A binder for an oily surface bordered by positive charge has a chemical problem to solve: it must cover nonpolar side chains without leaving polar groups stranded away from water. The site here, on a thioesterase superfamily protein from Beijerinckia, is such a surface, mostly helical and rich in leucine, valine, tryptophan and arginine. All structures and binding outcomes below come from computation, not measurement.

The target sequence: MNLWFRLLNIVLGSLVRRRLTFEEQSILLFRVMPHDLDLNVHMNNARYLALMDLGRIDFLLRSGVWRRVRKLGGHAVVGGLLVRFRRPLAPFQAVTLTTECVYWDEKWVYFSHQMKSAGRLVCLTVARTAFIRDGVVLPPHEVIPKEISSRSVPDWITQWSDLDGSFAGQLA

The starting minibinder, 78 residues long: HNGPPSVTITYESDEVDDAMKAILRRIAMIAVKVDNEQVEAVVDLAFFIALMGGGYKVESVDVKRDGNELTVVLKAVR

Predicted complex (target, then binder):
Amino acid sequence: MNLWFRLLNIVLGSLVRRRLTFEEQSILLFRVMPHDLDLNVHMNNARYLALMDLGRIDFLLRSGVWRRVRKLGGHAVVGGLLVRFRRPLAPFQAVTLTTECVYWDEKWVYFSHQMKSAGRLVCLTVARTAFIRDGVVLPPHEVIPKEISSRSVPDWITQWSDLDGSFAGQLA
Amino acid sequence: HNGPPSVTITYESDEVDDAMKAILRRIAMIAVKVDNEQVEAVVDLAFFIALMGGGYKVESVDVKRDGNELTVVLKAVR
């Protein structure tokens, strides 16, 4: 099943599937298809990221956050990714994708994505996502329920932010 | 039962073929039957996905729901 059908199924399914609180996880099941593969008969790296988009979309729709973003005239962009590939995926392997919000601040919402197959970690990603309206950031507190507090910032997010600043300054 | 669901789709260009129109109408007919506050946002996104998957450039999609009536105005080109 190609990505367009997977995506459409997720979006339409959100109308009847159980709602998620912002603190819950999205769990999706996929099977690796032949068109997901690269020349080495393993899942293409870009395809991992595309499947993770499905997890974020499922989470945002079922938590009600997407509706709030759209009511404010906003959209979502990914502003950064950390990716660890641990194991290749072969044709027809069953994959479980788990997506959750691990932290948010005045600009970013951080989503973790865990892909597992047969109980083993395949890929771990963190996506740094912003909501944008007319080129300006919509702070997450405007679209996340007010009773939900963000947690203490994990050290690795602070380290990532510092590295990102150094990286952009030296290579730009 | 509050009367039958109603879907109206207005195409502001003539570039959307009949096969795609049938797909979009089916999506809208499925969505209009669901009593869910997110129907407008979901149909907006679903139309965008279906059109992009069909090779169209989506210039606009405007979705309005009023009870059992769903109205979509869209412009898409190839």

The binder meets the site with two helices and the loop between them. Each candidate is compared with the baseline, the best design so far. Mutations are always in the binder, and the residues they touch are the target's.

The first candidate pairs E37->R with A41->D. Loop residue E37 forms salt bridges with target R19 and R67, while A41, in helix 2, grazes target W66 and R67. Computed binding goes down. D41 gains a salt bridge to R67, but R37 hardly reaches the target. Placing an arginine near other arginines probably costs more than the new bridge repays.

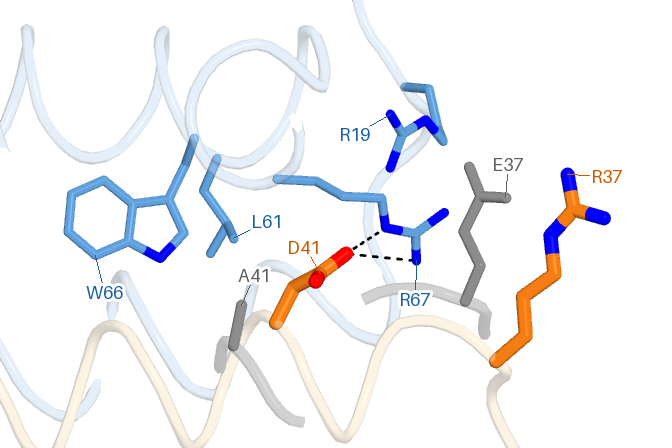
E37->R and A41->D near target R19, W66 and R67, with old side chains gray, new ones orange and target residues blue. The close-ups each come from a single predicted structure, whose polar contacts are dashed; only those that persist from model to model count as bonds in the text.

Next come V34->I in the loop, where valine rests on target L15 and V16, and I49->M in helix 2, where isoleucine covers target W4, L7, L8 and V11. The modelled interaction gets much weaker, and no reliable pose emerges. Both replacements are nonpolar, so shape may matter at one or both positions.

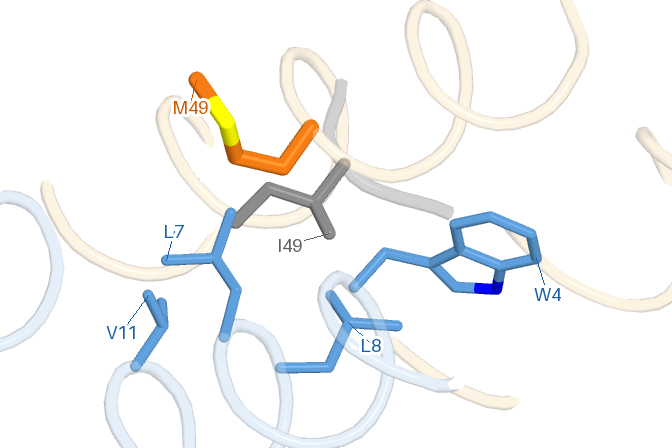
I49->M beside target W4, L7, L8 and V11.

Q38->R and L45->K both alter helix 2. Q38 hydrogen-bonds to the backbone of target L61 and lies against R67; L45 touches target V11 and L61. This candidate is far less likely to bind, by the model, which cannot place it confidently. Positive charge plausibly suits neither an arginine neighbor nor an oily patch.

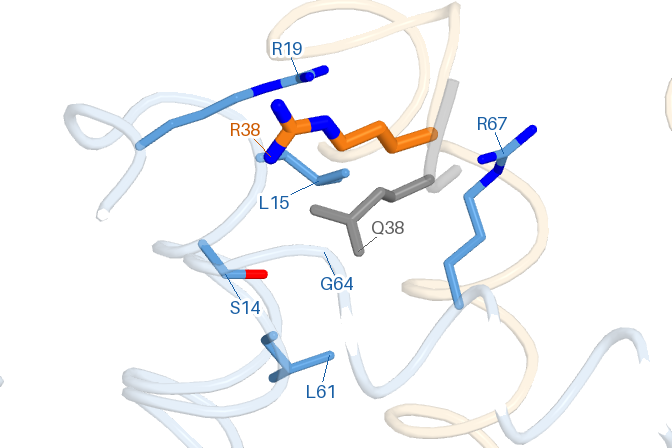
Q38->R, overlaid on the baseline pose, near target L61 and R67.

I30->F changes a helix 1 residue that has no steady contact with the target. Computed binding goes up. F30 packs against target L12, suggesting that the larger ring reaches nonpolar surface that isoleucine misses. It joins the baseline.

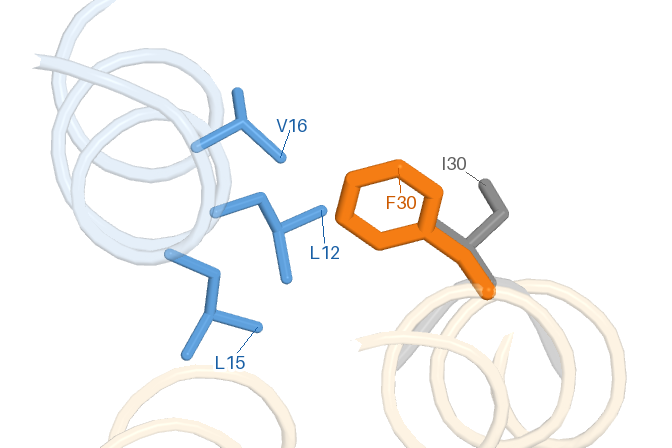
I30->F with target L12, L15 and V16.

In the loop, N36->I replaces an asparagine that both leans on target L15 and hydrogen-bonds to its backbone. The modelled interaction gets far weaker. I36 still touches L15 but cannot make the side-chain hydrogen bond. Binder E37 also loses its bridge to R19, and binder V42 its contact with L12, so the asparagine may help position its neighbors.

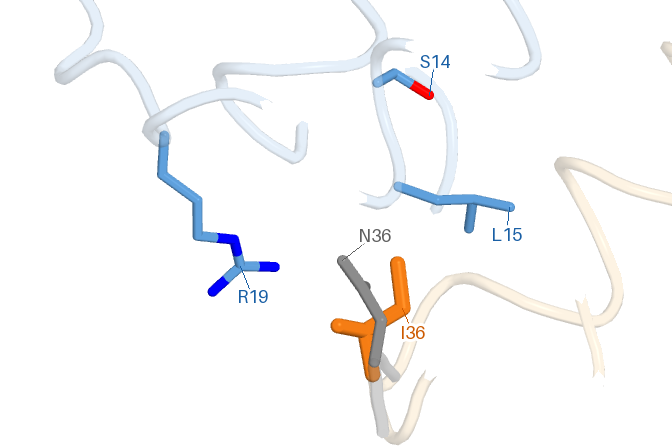
N36->I near target S14, L15 and R19.

V34->G removes the side chain resting on target L15 and V16. Computed binding goes down steeply, leaving no trustworthy pose. Glycine offers no nonpolar cover and probably loosens the loop as well.

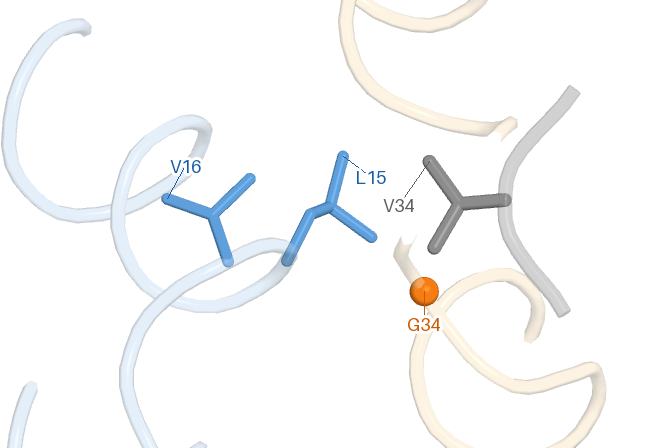
V34->G beside target L15 and V16.

E37->P and Q38->N sit where the loop enters helix 2. In this baseline, E37 has a salt bridge to target R19 and a backbone hydrogen bond to R67, and Q38 bonds to the target L61 backbone. The candidate is more likely to bind, by the model. P37 packs on R19, while N38 keeps the L61 bond and adds one to R67. A stiffer loop and a better-placed amide may outweigh the lost bridge, though their shares cannot be separated. Both are carried forward.

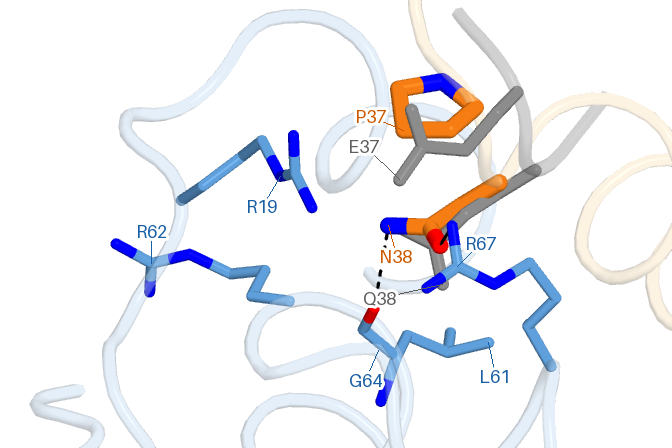
E37->P and Q38->N among target R19, L61 and R67.

A31->K alters a helix 1 alanine that just brushes target L15, and N38->V replaces the amide bonded to target L61 and R67. The modelled interaction weakens greatly, with no dependable pose. Valine cannot supply those hydrogen bonds, although a lysine near L15 could also be responsible.

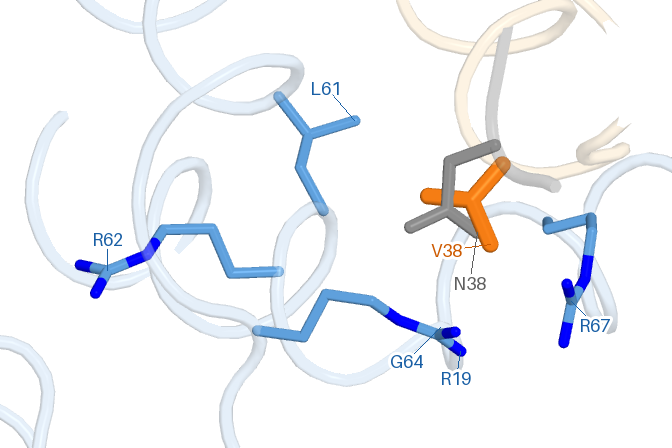
N38->V, overlaid on the baseline pose, near target L61 and R67.

I27->L in helix 1 and A46->G in helix 2 change two residues touching target L12. Computed binding goes down sharply. L27 contacts both L8 and L12, but G46 leaves L12 and only skims L8 and V11. Losing a methyl group and making the helix more flexible is a plausible cause.

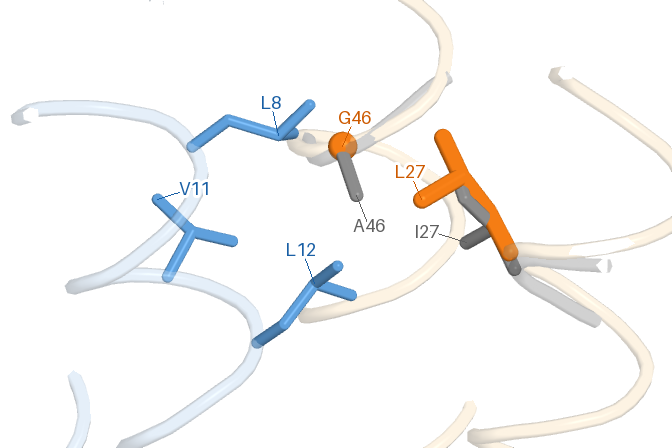
I27->L and A46->G against target L8, V11 and L12.

Another candidate combines L45->Q, at the contact with target V11 and L61, and A46->L, at target L12. It is much less likely to bind, by the model. Q45 retains only V11, and L46 touches V11 and L12. Binder E40 gains a salt bridge to target K71, but binder I27 and F30 lose L12, and N38 loses its R67 bond. The bulkier leucine may crowd the interface, while glutamine brings polarity to oily surface.

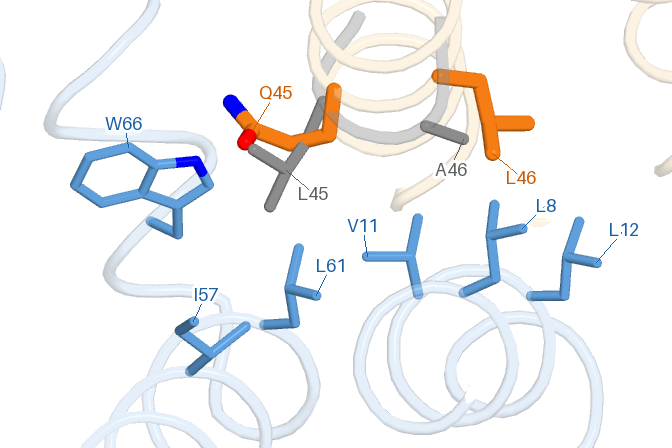
L45->Q and A46->L with target V11, L12 and L61.

L45->E and A46->G revisit the same contacts with target V11, L61 and L12. The modelled interaction gets much weaker, and the pose is uncertain. Burying a carboxylate is probably costly, and glycine may compound the problem.

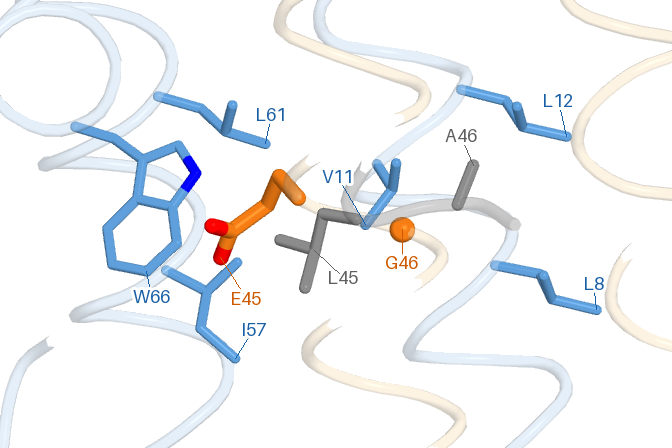
L45->E and A46->G near target V11, L12 and L61.

P37->W replaces the proline against target R19, and L45->M the leucine against target V11 and L61. Computed binding stays about level, so the baseline stands. W37 spreads over R19, R62, G64 and R67, and M45 adds I57 and W66. Gains appear at target R70 too, but binder I27, N38 and V39 each lose a contact. The gains and losses seem to cancel.

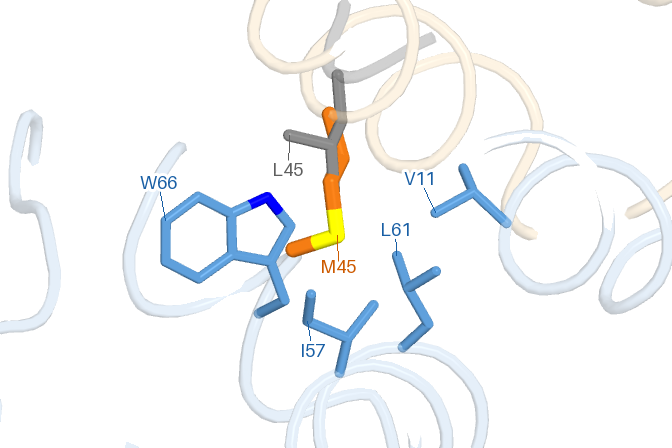
L45->M among target V11, I57, L61 and W66.

G53->D changes a helix 2 glycine that scarcely meets target W4. The modelled interaction is essentially unchanged, and the mutation is not kept. D53 packs on W4, and binder N38 now packs on R67. This edge position may be exposed enough to tolerate a charge.

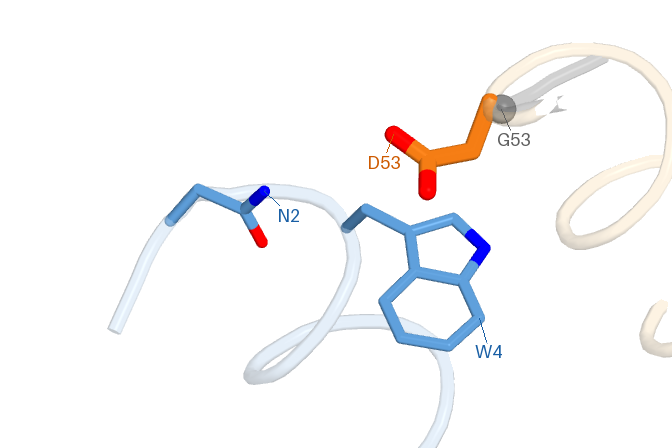
G53->D beside target N2 and W4.

I27->A shortens a side chain touching target L12, while V42->R replaces a helix 2 valine seated on target V11, L12 and L15. The candidate is far less likely to bind, by the model. A27 still touches L12. R42 leaves L12 and hydrogen-bonds to S14 and the L61 backbone, while binder N38 loses its own L61 bond and P37 loses R19. Arginine may displace an existing anchor while bringing charge into the oily center.

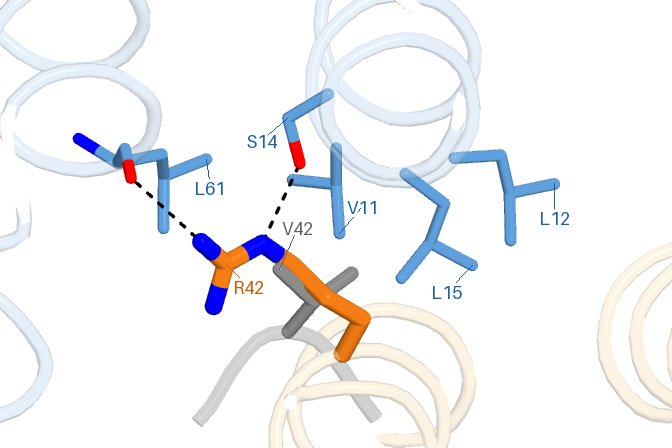
V42->R with target V11, L12, S14, L15 and L61.

A41->V and D44->E lie along helix 2, where alanine packs on target R67 and aspartate forms a salt bridge with target R70. The modelled interaction gets stronger. V41 reaches W66, R67 and R70, and E44 preserves the bridge. Valine likely fills space beside the tryptophan and the arginines' hydrocarbon stems, though the longer acid may contribute. Both enter the baseline.

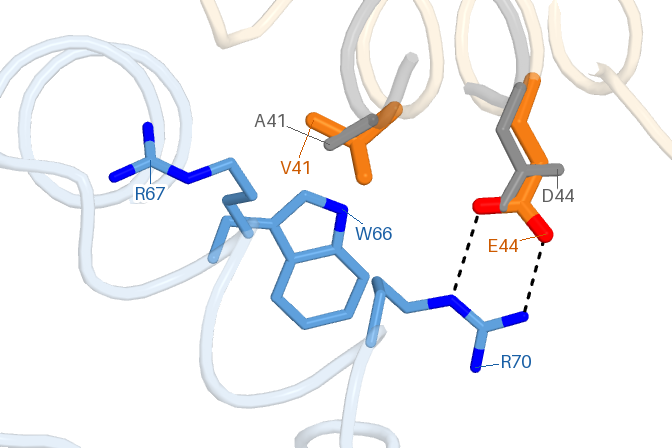
A41->V and D44->E against target W66, R67 and R70.

E44->W exchanges the acid paired with target R70 for an aromatic ring. Computed binding goes down a long way. W44 packs on R70, but the salt bridge is gone and binder V41 loses W66. Packing here seems a poor substitute for charge pairing.

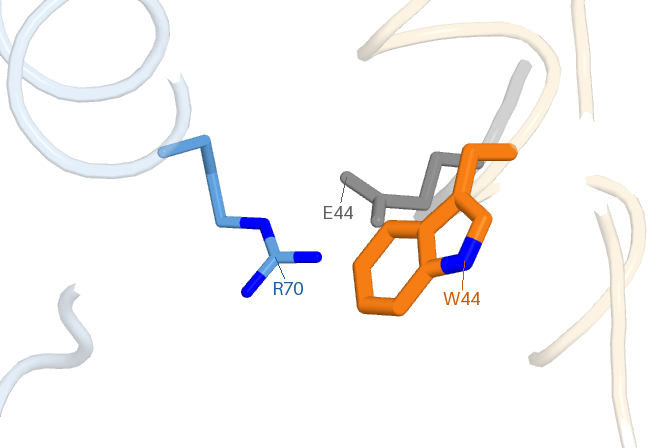
E44->W beside target R70.

L45->I and A46->K change residues touching target V11 and L12, respectively. The modelled interaction gets far weaker, with no convincing pose. A long, charged lysine against L12 is the likelier culprit, but isoleucine's branching could also matter.

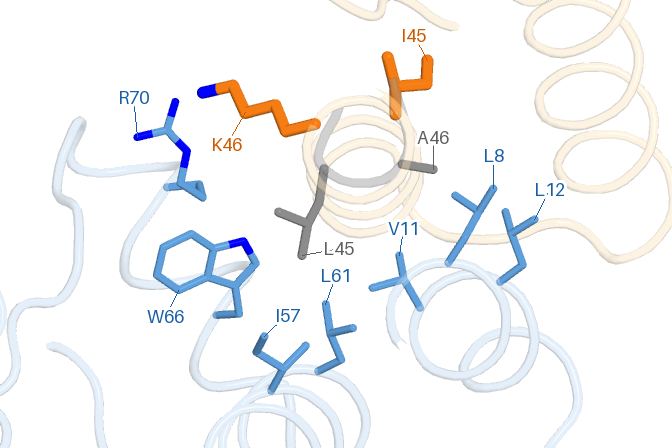
L45->I and A46->K, overlaid on the baseline pose, near target V11 and L12.

N36->P replaces the loop asparagine bonded to the backbone of target L15. This candidate is much less likely to bind, by the model. P36 touches L15 without the hydrogen bond. Binder F30 shifts from L12 to L15, and P37 gains a backbone bond to R67, but N38 loses its R67 bond and V39 loses L15. As with isoleucine, removing the amide appears to unsettle the surrounding contacts.

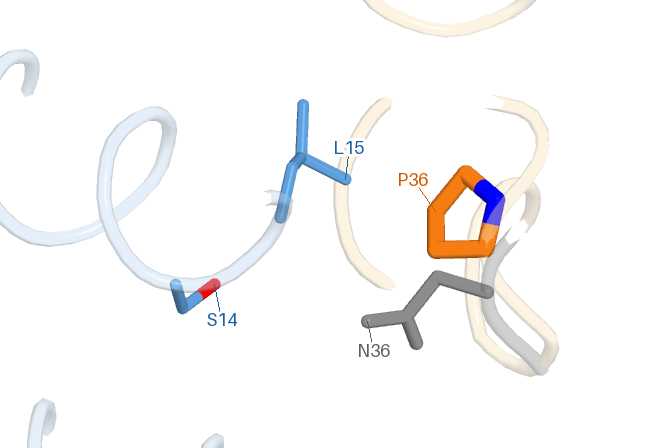
N36->P near target S14 and L15.

The best design carries I30->F, E37->P, Q38->N, A41->V and D44->E. Its computed binding is far above the starting design's, and its predicted interface is confident.

The final sequence: HNGPPSVTITYESDEVDDAMKAILRRIAMFAVKVDNPNVEVVVELAFFIALMGGGYKVESVDVKRDGNELTVVLKAVR

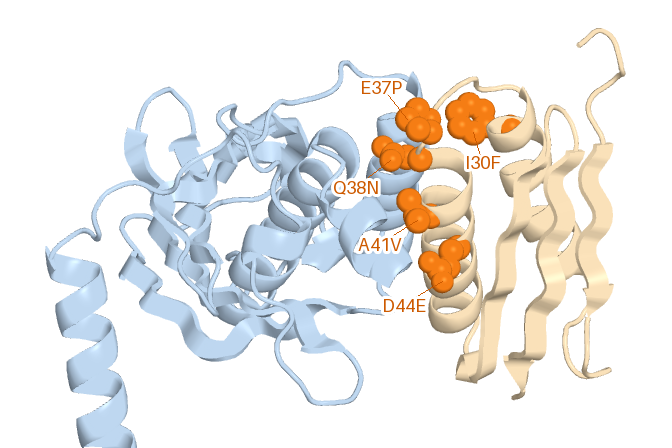
The final complex, with the target pale blue, the binder pale orange and side chains that differ from the start as orange spheres.

The predictions favor close nonpolar cover of target W4, L7, L8, V11, L12, L15 and V16, supplied by binder I27, F30, V34, V39, V42, L45, A46, I49 and M52. The aromatic ring at binder position 30 and the valine at 34 have direct support from single mutations. Paired mutations suggest keeping 42 and 45 nonpolar and 46 as alanine.

Around that patch, the predictions favor small amides at binder positions 36 and 38 to bond with the backbones of target L15 and L61, with proline between them. They also favor valine at 41 against target W66 and the nearby arginines, and an acid at 44 facing target R70. They argue against charge in the oily center, positive side chains near the target's arginines, glycine at packing positions, and trading the hydrogen bond at 36 or the salt bridge at 44 for packing alone.